# Designing a minibinder for ribosomal protein uL14

The target is the archaeal large ribosomal subunit protein uL14.

Target sequence: MGKVRKKLKVHVKTKGDLTKSLPVGAVLTCADNSGAKKLRIIAVKTMKTRKRQIMSAGVSDIAMCSVIAGNPDIKKTVVPAVIVRQRKEYLRVDGTRIKFSDNAAVVMTPEGTMKATEIRGPVAREAVQKWSSIGSAAKVVV

Starting binder: GLKKAFKIIKKGIKNKKLSKESKNILKFLLFFFEDSKYTKKIMKKSLKLLIEVAEEFKDEEDKKIFTKILKEILKALNKQ

Computed backbone of the complex, before any changes:
Amino acid sequence: MGKVRKKLKVHVKTKGDLTKSLPVGAVLTCADNSGAKKLRIIAVKTMKTRKRQIMSAGVSDIAMCSVIAGNPDIKKTVVPAVIVRQRKEYLRVDGTRIKFSDNAAVVMTPEGTMKATEIRGPVAREAVQKWSSIGSAAKVVV
Amino acid sequence: GLKKAFKIIKKGIKNKKLSKESKNILKFLLFFFEDSKYTKKIMKKSLKLLIEVAEEFKDEEDKKIFTKILKEILKALNKQ
């Protein structure tokens, strides 16, 4: 058995199953107040395992995205974004199954912090656990 | 293959004629591809989407240079 350490960004293998359903090309809602409204996944960075690399994104994953809708100053730019909600149901360690009403992400800086200051709507616990900056901007964590 | 593609990305990051925005995108490509075991098929899809984004660039010289680099990366991925 492992446990989550707040200072280390290491996920201990769990009985949960975080289903990764969002491939390159998928469209996400932008949940922050950065000015972006819709994002398209260009590339995904997922956790490496010894056997497999998952080429799709899920909650807490960072992706390279283009801004396909939003304010003129951010539209048509390429930004890193972290997924904070997903429609695809996934299994948590405690046996709870959870899904969200949309697929949503927040824009990050290259340094790994949020670009914006607020997140609209609920934020998956997994994203807050991995990205402390997201926790600071989240109003509701599920 | 992959080794040549990364070499092209790294060379592009140092290209003085590219805009800061274009160089940042190349840095993102390096970050995302370097630590992942993307299949060539998925990497090609990612690059094709970036070419579509590049077609919307307002600076024609930057667009020309950046698009050429992206196509060179695609060409390198097609080789053994």

Every structure and every change in binding described here comes from computation, not from measurement.

## 1. Glutamate in place of Asp35

With glutamate in place of the binder's Asp35, the mutant ranks far worse than the starting design, which serves as the baseline. This loop aspartate forms a salt bridge with target Lys45. Glutamate carries the same charge one methylene farther out, yet finds no stable partner, and the backbone of binder Phe31 loses its hydrogen bond to that lysine. Keeping a charge does not guarantee keeping its contacts.

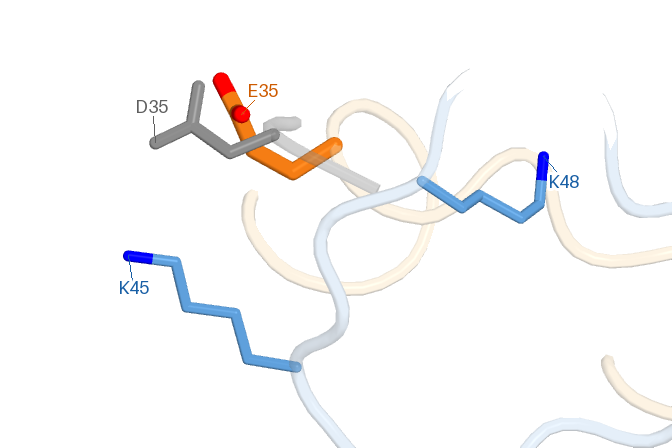
Glutamate (orange) in place of binder Asp35 (gray), with target Lys45 and Lys48 (blue). The close-ups each come from a single predicted structure, whose polar contacts are dashed; only those that persist from model to model count as bonds in the text.

## 2. Threonine in place of Asp35

Threonine in place of Asp35 decreases predicted affinity. Being neutral, it cannot form the salt bridge, and it only grazes target Lys45. The hydrogen bond from binder Phe31 disappears again, so the cost may involve neighboring residues as well as the charge. Aspartate stays.

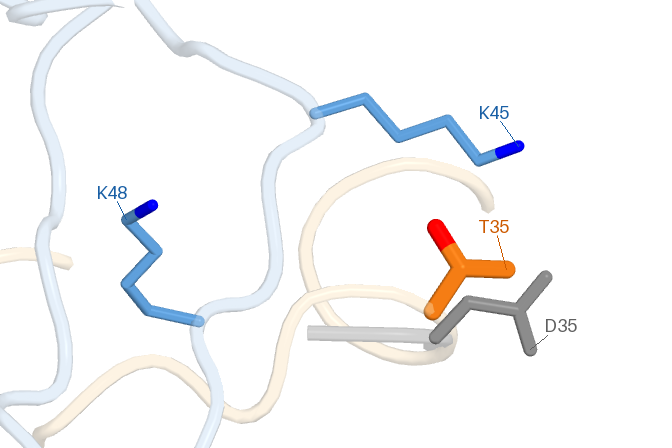
Threonine in place of Asp35, with target Lys45 and Lys48.

## 3. Swaps at Asp35, Tyr38 and Leu49

This mutant has glutamine in place of Asp35, isoleucine in place of Tyr38 and glutamine in place of Leu49, and it ranks far lower. In the binder's loop, Gln35 trades the salt bridge for hydrogen bonds to the target backbone at Val44 and Thr46. Ile38 keeps none of tyrosine's contacts with target Ala43, Val44 and Met55. In helix 3, polar Gln49 only skims target Arg40 and Ile42, where leucine sits snugly. Any of these swaps could contribute, and none is kept.

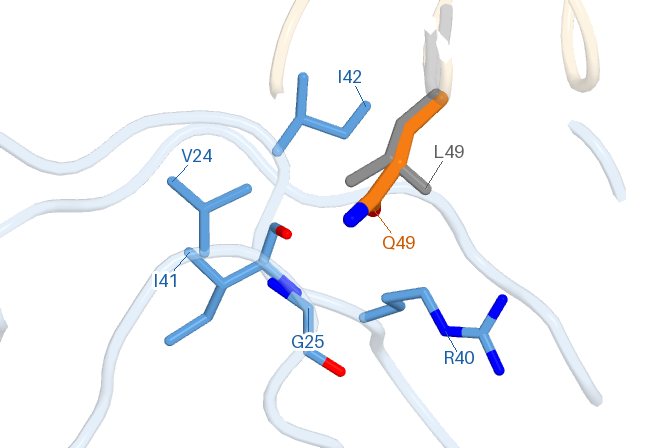
Glutamine in place of Leu49, with target Val24, Arg40 and Ile42.

## 4. Leucine in place of Ile25

Leucine in place of Ile25, in helix 2, is expected to give a much weaker binder. Isoleucine rests on target Val78, while leucine reaches both Val78 and Met64. However, binder Phe28 loses Val78 and binder Leu29 loses Met64. The differently branched side chain may gain its contact by crowding its neighbors.

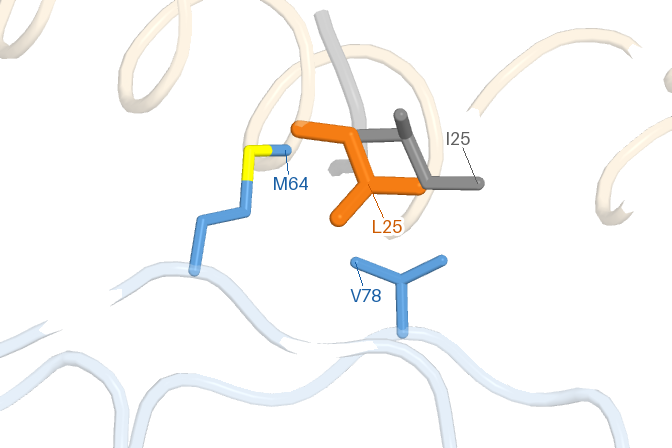
Leucine in place of Ile25, with target Met64 and Val78.

## 5. Swaps at Phe32, Tyr38 and Leu50

With leucine in place of Phe32, glutamate in place of Tyr38 and phenylalanine in place of Leu50, predicted affinity decreases sharply. From helix 2, Phe32 spans two target strands, covering Ala43 to Lys45 and Ile62 to Met64. The smaller leucine holds only the first stretch, and Glu38 gives up tyrosine's packing. Phe50, in helix 3, keeps target Ile42 and adds Ala43 and Met64, but the binder also shifts position. Lost aromatic packing is a plausible cause, though no swap is isolated.

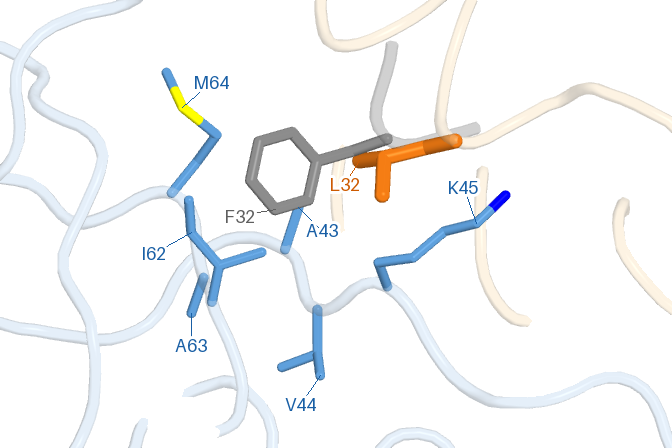
Leucine in place of Phe32, with target Ala43 to Lys45 and Ile62 to Met64.

## 6. Swaps at Asp35, Lys37 and Tyr38

The loop takes glutamate in place of Asp35, proline in place of Lys37 and isoleucine in place of Tyr38, and the mutant ranks about level with the baseline. The salt bridge to target Lys45 and the tyrosine's contacts are gone. Pro37 lies against target Met47 and Lys48, whereas lysine meets Gln53. Binder Phe33 gains target Ala43, and binder Ser36 hydrogen-bonds to target Thr46.

These gains may offset the losses. Glu35 is very costly alone, so its effect appears to depend on its surroundings. The starting design remains the baseline.

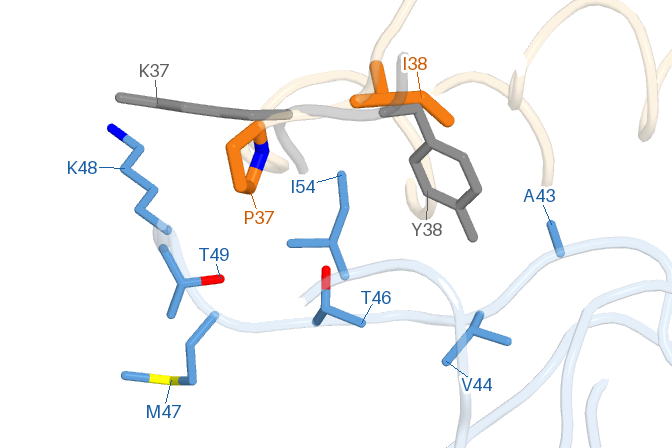
Proline in place of Lys37 and isoleucine in place of Tyr38, with target Ala43, Val44, Thr46, Met47 and Lys48.

## 7. Threonine in place of Leu49

Threonine in place of Leu49 ranks far worse. Leucine fits against target Ile42 and Arg40, which the shorter, more polar threonine hardly reaches. Lost nonpolar packing is the likely cost, and threonine's branching next to the backbone also tends to suit helices poorly.

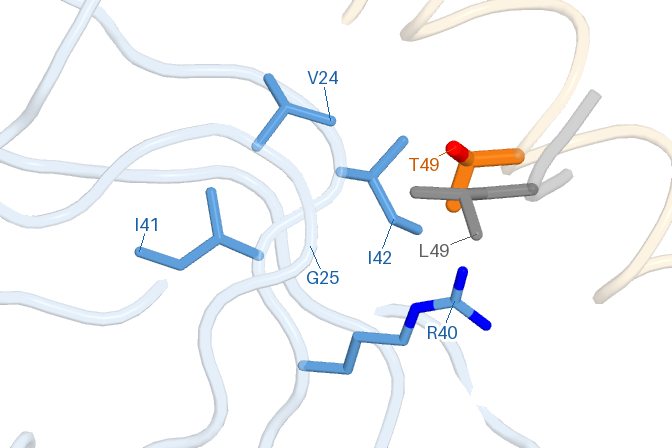
Threonine in place of Leu49, with target Val24, Arg40 and Ile42.

## 8. Swaps at Lys37, Thr39 and Glu56

Combining leucine in place of Lys37, asparagine in place of Thr39 and isoleucine in place of Glu56 gives a mutant that ranks lower. In the loop, Leu37 loses the contacts with target Gln53, Asn39 settles against target Met55, and the unchanged Tyr38 lets go of target Ala43 and Val44. In helix 3, Ile56 still touches target Lys76 but cannot pair with its charge. Either region could account for the decline.

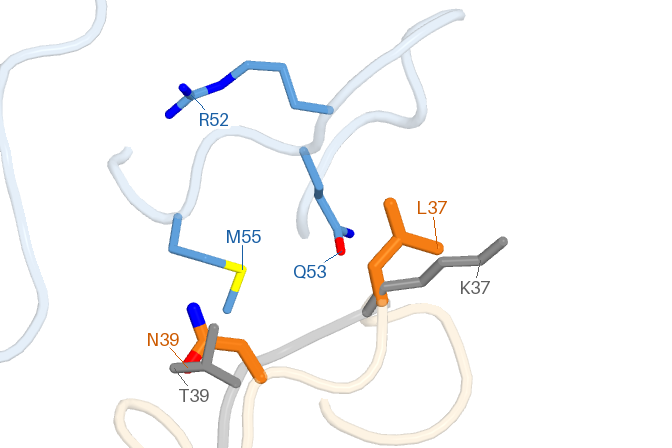
Leucine in place of Lys37 and asparagine in place of Thr39, with target Arg52, Gln53 and Met55.

## 9. Phenylalanine in place of Leu49

With phenylalanine in place of Leu49, the design is expected to be a much weaker binder. The ring keeps target Arg40 and adds Val24 and Gly25, but leaves Ile42. Binder helix 2 also loses contacts with target Val78 and Met64. Being nonpolar seems insufficient here: shape probably matters too.

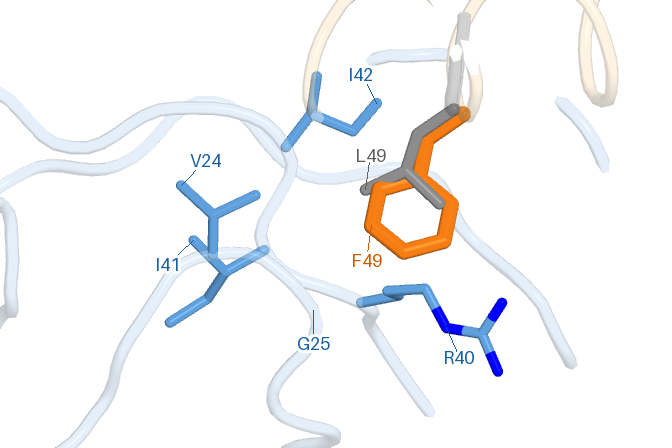
Phenylalanine in place of Leu49, with target Val24, Gly25, Arg40 and Ile42.

## 10. Alanine in place of Leu49

Alanine in place of Leu49 ranks far lower. Its methyl group loses target Arg40 and scarcely meets target Ile42. Since alanine favors helices, poor helix formation cannot explain all the results at this position. What glutamine, threonine, phenylalanine and alanine share is weakened contact with target Ile42, which suggests that leucine's fit there matters.

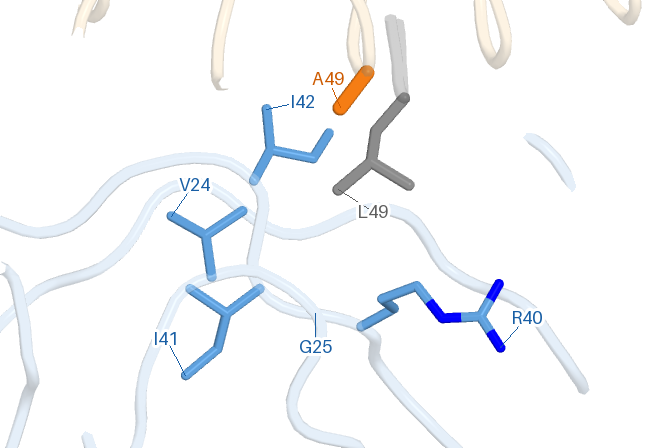
Alanine in place of Leu49, with target Val24, Arg40 and Ile42.

## 11. Leucine in place of Ser46

Putting leucine in place of Ser46, in helix 3, greatly decreases predicted affinity. Serine tucks against target Ile42 and hydrogen-bonds to its backbone. Leucine has no hydroxyl and lies against target Ala43 and Met55 instead, while binder Tyr38 loses Ala43. The missing bond, the added bulk or both may be responsible.

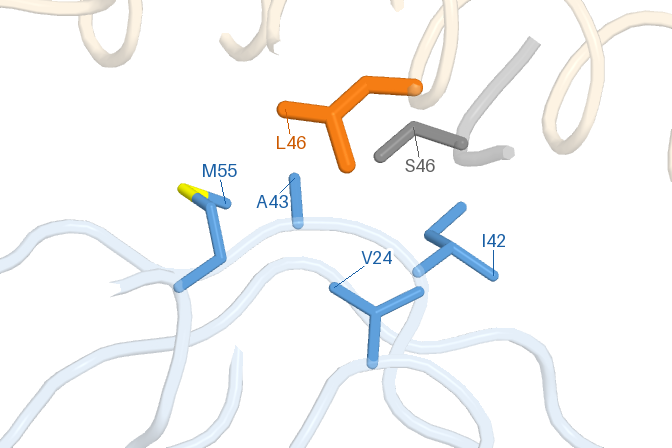
Leucine in place of Ser46, with target Val24, Ile42, Ala43 and Met55.

## 12. Glutamate in place of Ile42

Glutamate in place of the binder's own Ile42, in helix 3, ranks better, and this mutant becomes the baseline. Both side chains lie against target Met55. The backbone of binder Glu34 gains a hydrogen bond to target Lys45, while binder Asp35 loses its salt bridge there, so that bridge is evidently dispensable.

These contacts do not clearly explain the gain. One possibility is that a negative charge suits the target loop carrying Arg50, Lys51 and Arg52.

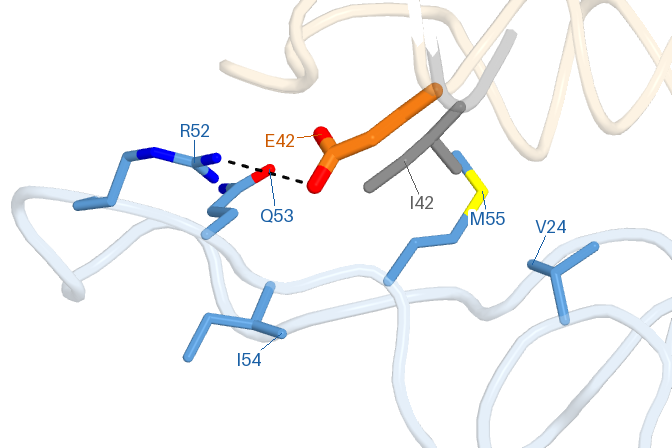
Glutamate in place of binder Ile42, with target Arg52, Gln53, Ile54 and Met55.

## 13. Swaps at Phe28, Leu29 and Tyr38

With methionine in place of Phe28, methionine in place of Leu29 and isoleucine in place of Tyr38, predicted affinity increases, and all three swaps join the baseline. In helix 2, Met28 keeps target Met64 and Val78 and exchanges Pro80 and Pro110 for Val79. Met29, like the leucine before it, only brushes Met64. Ile38 retains target Met55 but drops tyrosine's other contacts, including a hydrogen bond to the Val44 backbone.

Meanwhile, binder Phe33 gains target Ala43, and binder Lys37 gains target Arg50. A flexible methionine and a smaller loop residue may let the surfaces settle together, but the credit belongs to the combination.

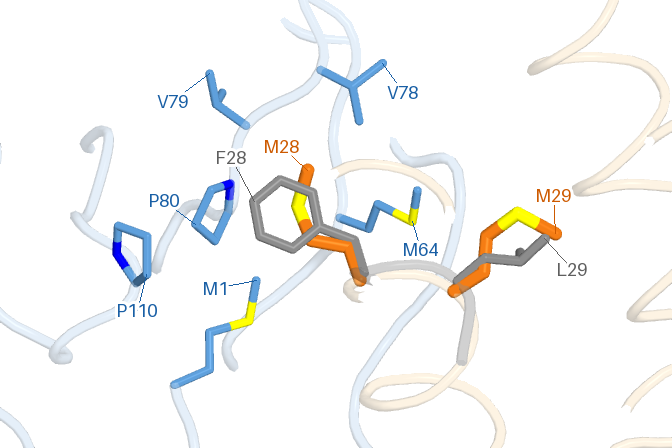
Methionines in place of Phe28 and Leu29, with target Met64, Val78, Val79, Pro80 and Pro110.

## 14. Swaps at Met29, Phe32 and Glu42

A mutant with lysine in place of Met29, asparagine in place of Phe32 and alanine in place of Glu42 ranks far worse. It cannot be placed reliably on the target, so its contacts are unknown. In the baseline, Phe32 bridges two target strands, and Glu42 now forms a salt bridge with target Arg52 and a hydrogen bond to the Met55 backbone. Removing both side chains while adding a charge near target Met64 plausibly undermines the interface, though the effects cannot be separated.

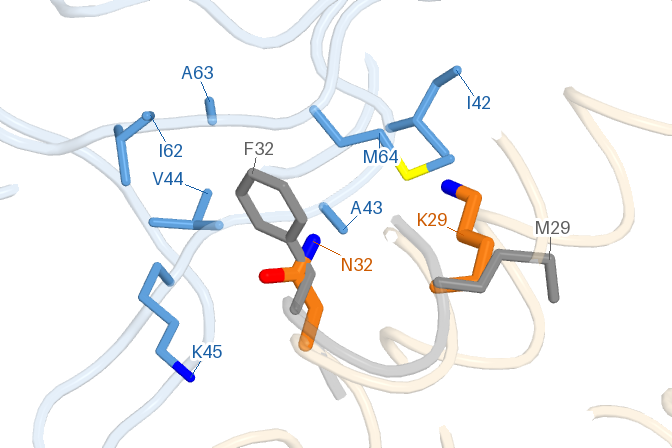
Asparagine in place of Phe32 and lysine in place of Met29, overlaid on the baseline's pose, with target Ile42 to Lys45 and Ile62 to Met64.

## 15. Proline in place of Phe33

Proline in place of Phe33 is expected to make a far weaker binder. Phenylalanine rests on target Ala43 and Met55, whereas proline makes only glancing contacts. The binder shifts, its Met28 losing target Val78 and its Phe32 losing target Val44. Proline lacks the backbone NH that helices use for hydrogen bonding, so distortion of helix 2 may compound the loss of the ring.

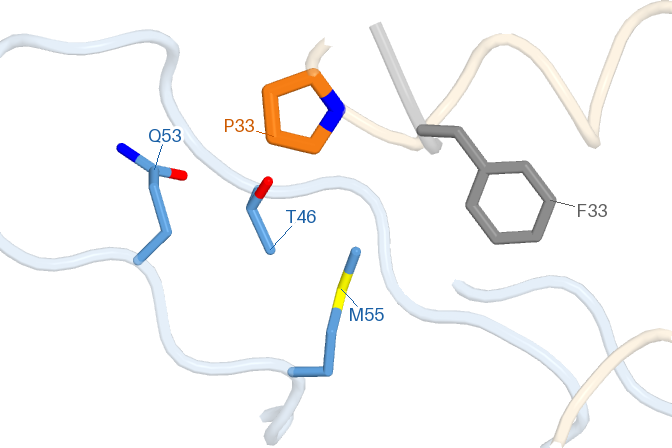
Proline in place of Phe33, with the baseline binder overlaid on the new pose beside target Thr46, Gln53 and Met55.

## 16. Tyrosine in place of Asp35

Tyrosine in place of Asp35 leaves predicted affinity essentially unchanged. In this baseline, aspartate pairs with target Lys48. Tyrosine gives up that salt bridge and lies along target Lys45, Thr46 and Met47, perhaps repaying the loss through packing. The baseline keeps aspartate.

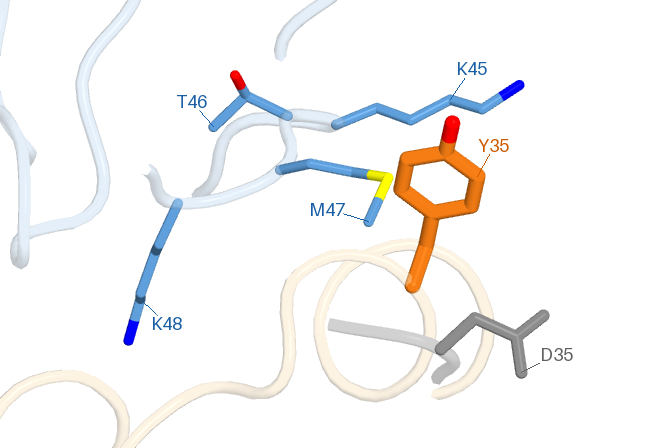
Tyrosine in place of Asp35, with target Lys45, Thr46, Met47 and Lys48.

## 17. Swaps at Phe32, Asp35 and Glu42

With tryptophan in place of Phe32, serine in place of Asp35 and arginine in place of Glu42, the mutant ranks far lower. Tryptophan covers the same target residues as phenylalanine, although binder Phe33 loses target Ala43. The salt bridges to target Lys48 and Arg52 both vanish, and Arg42 hydrogen-bonds to target Gln53 instead. A more positive surface probably suits this basic loop poorly, but crowding by tryptophan may also contribute.

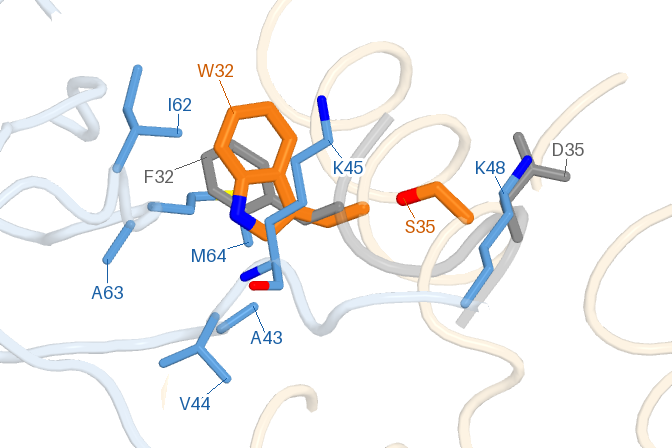
Tryptophan in place of Phe32 and serine in place of Asp35, with target Ala43 to Lys45, Lys48 and Ile62 to Met64.

## What this target wants from a binder

The best design is mutant 13, which carries Met28, Met29, Ile38 and Glu42. It ranks far better than the starting design, and its interface is predicted with confidence.

Final binder: GLKKAFKIIKKGIKNKKLSKESKNILKMMLFFFEDSKITKKEMKKSLKLLIEVAEEFKDEEDKKIFTKILKEILKALNKQ

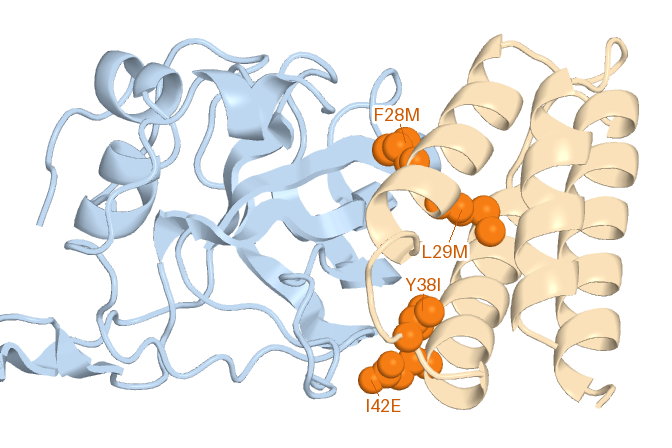
The final complex, with the target pale blue, the binder pale orange and side chains that differ from the start as orange spheres.

The predictions favor closely fitted nonpolar side chains over the target's strands. In binder helix 2, these are Ile25 on target Val78, Met28 on Met64, Val78 and Val79, and Phe33 on Ala43 and Met55. The aromatic Phe32 spans two strands and appears central, although it is never swapped alone. In helix 3, Leu49 and Leu50 cover target Ile42, while the small, polar Ser46 bonds to its backbone.

Beside the target's basic residues, the predictions favor acidic side chains. The clearest case is binder Glu42, near target Arg52. The pairing of binder Glu56 with target Lys76 has less direct support. The binder's loop depends more on context: position 35 accepts aspartate or tyrosine in the final design, and isoleucine serves at 38 alongside the two methionines.

The predictions argue against proline at 33, leucine at 46, and smaller, polar or aromatic residues at 49. They also disfavor combinations that replace both Phe32 and Glu42. Even conservative swaps, such as leucine at 25 or glutamate alone at 35, can sharply lower predicted affinity, so each swap should be judged together with the contacts its neighbors gain or lose.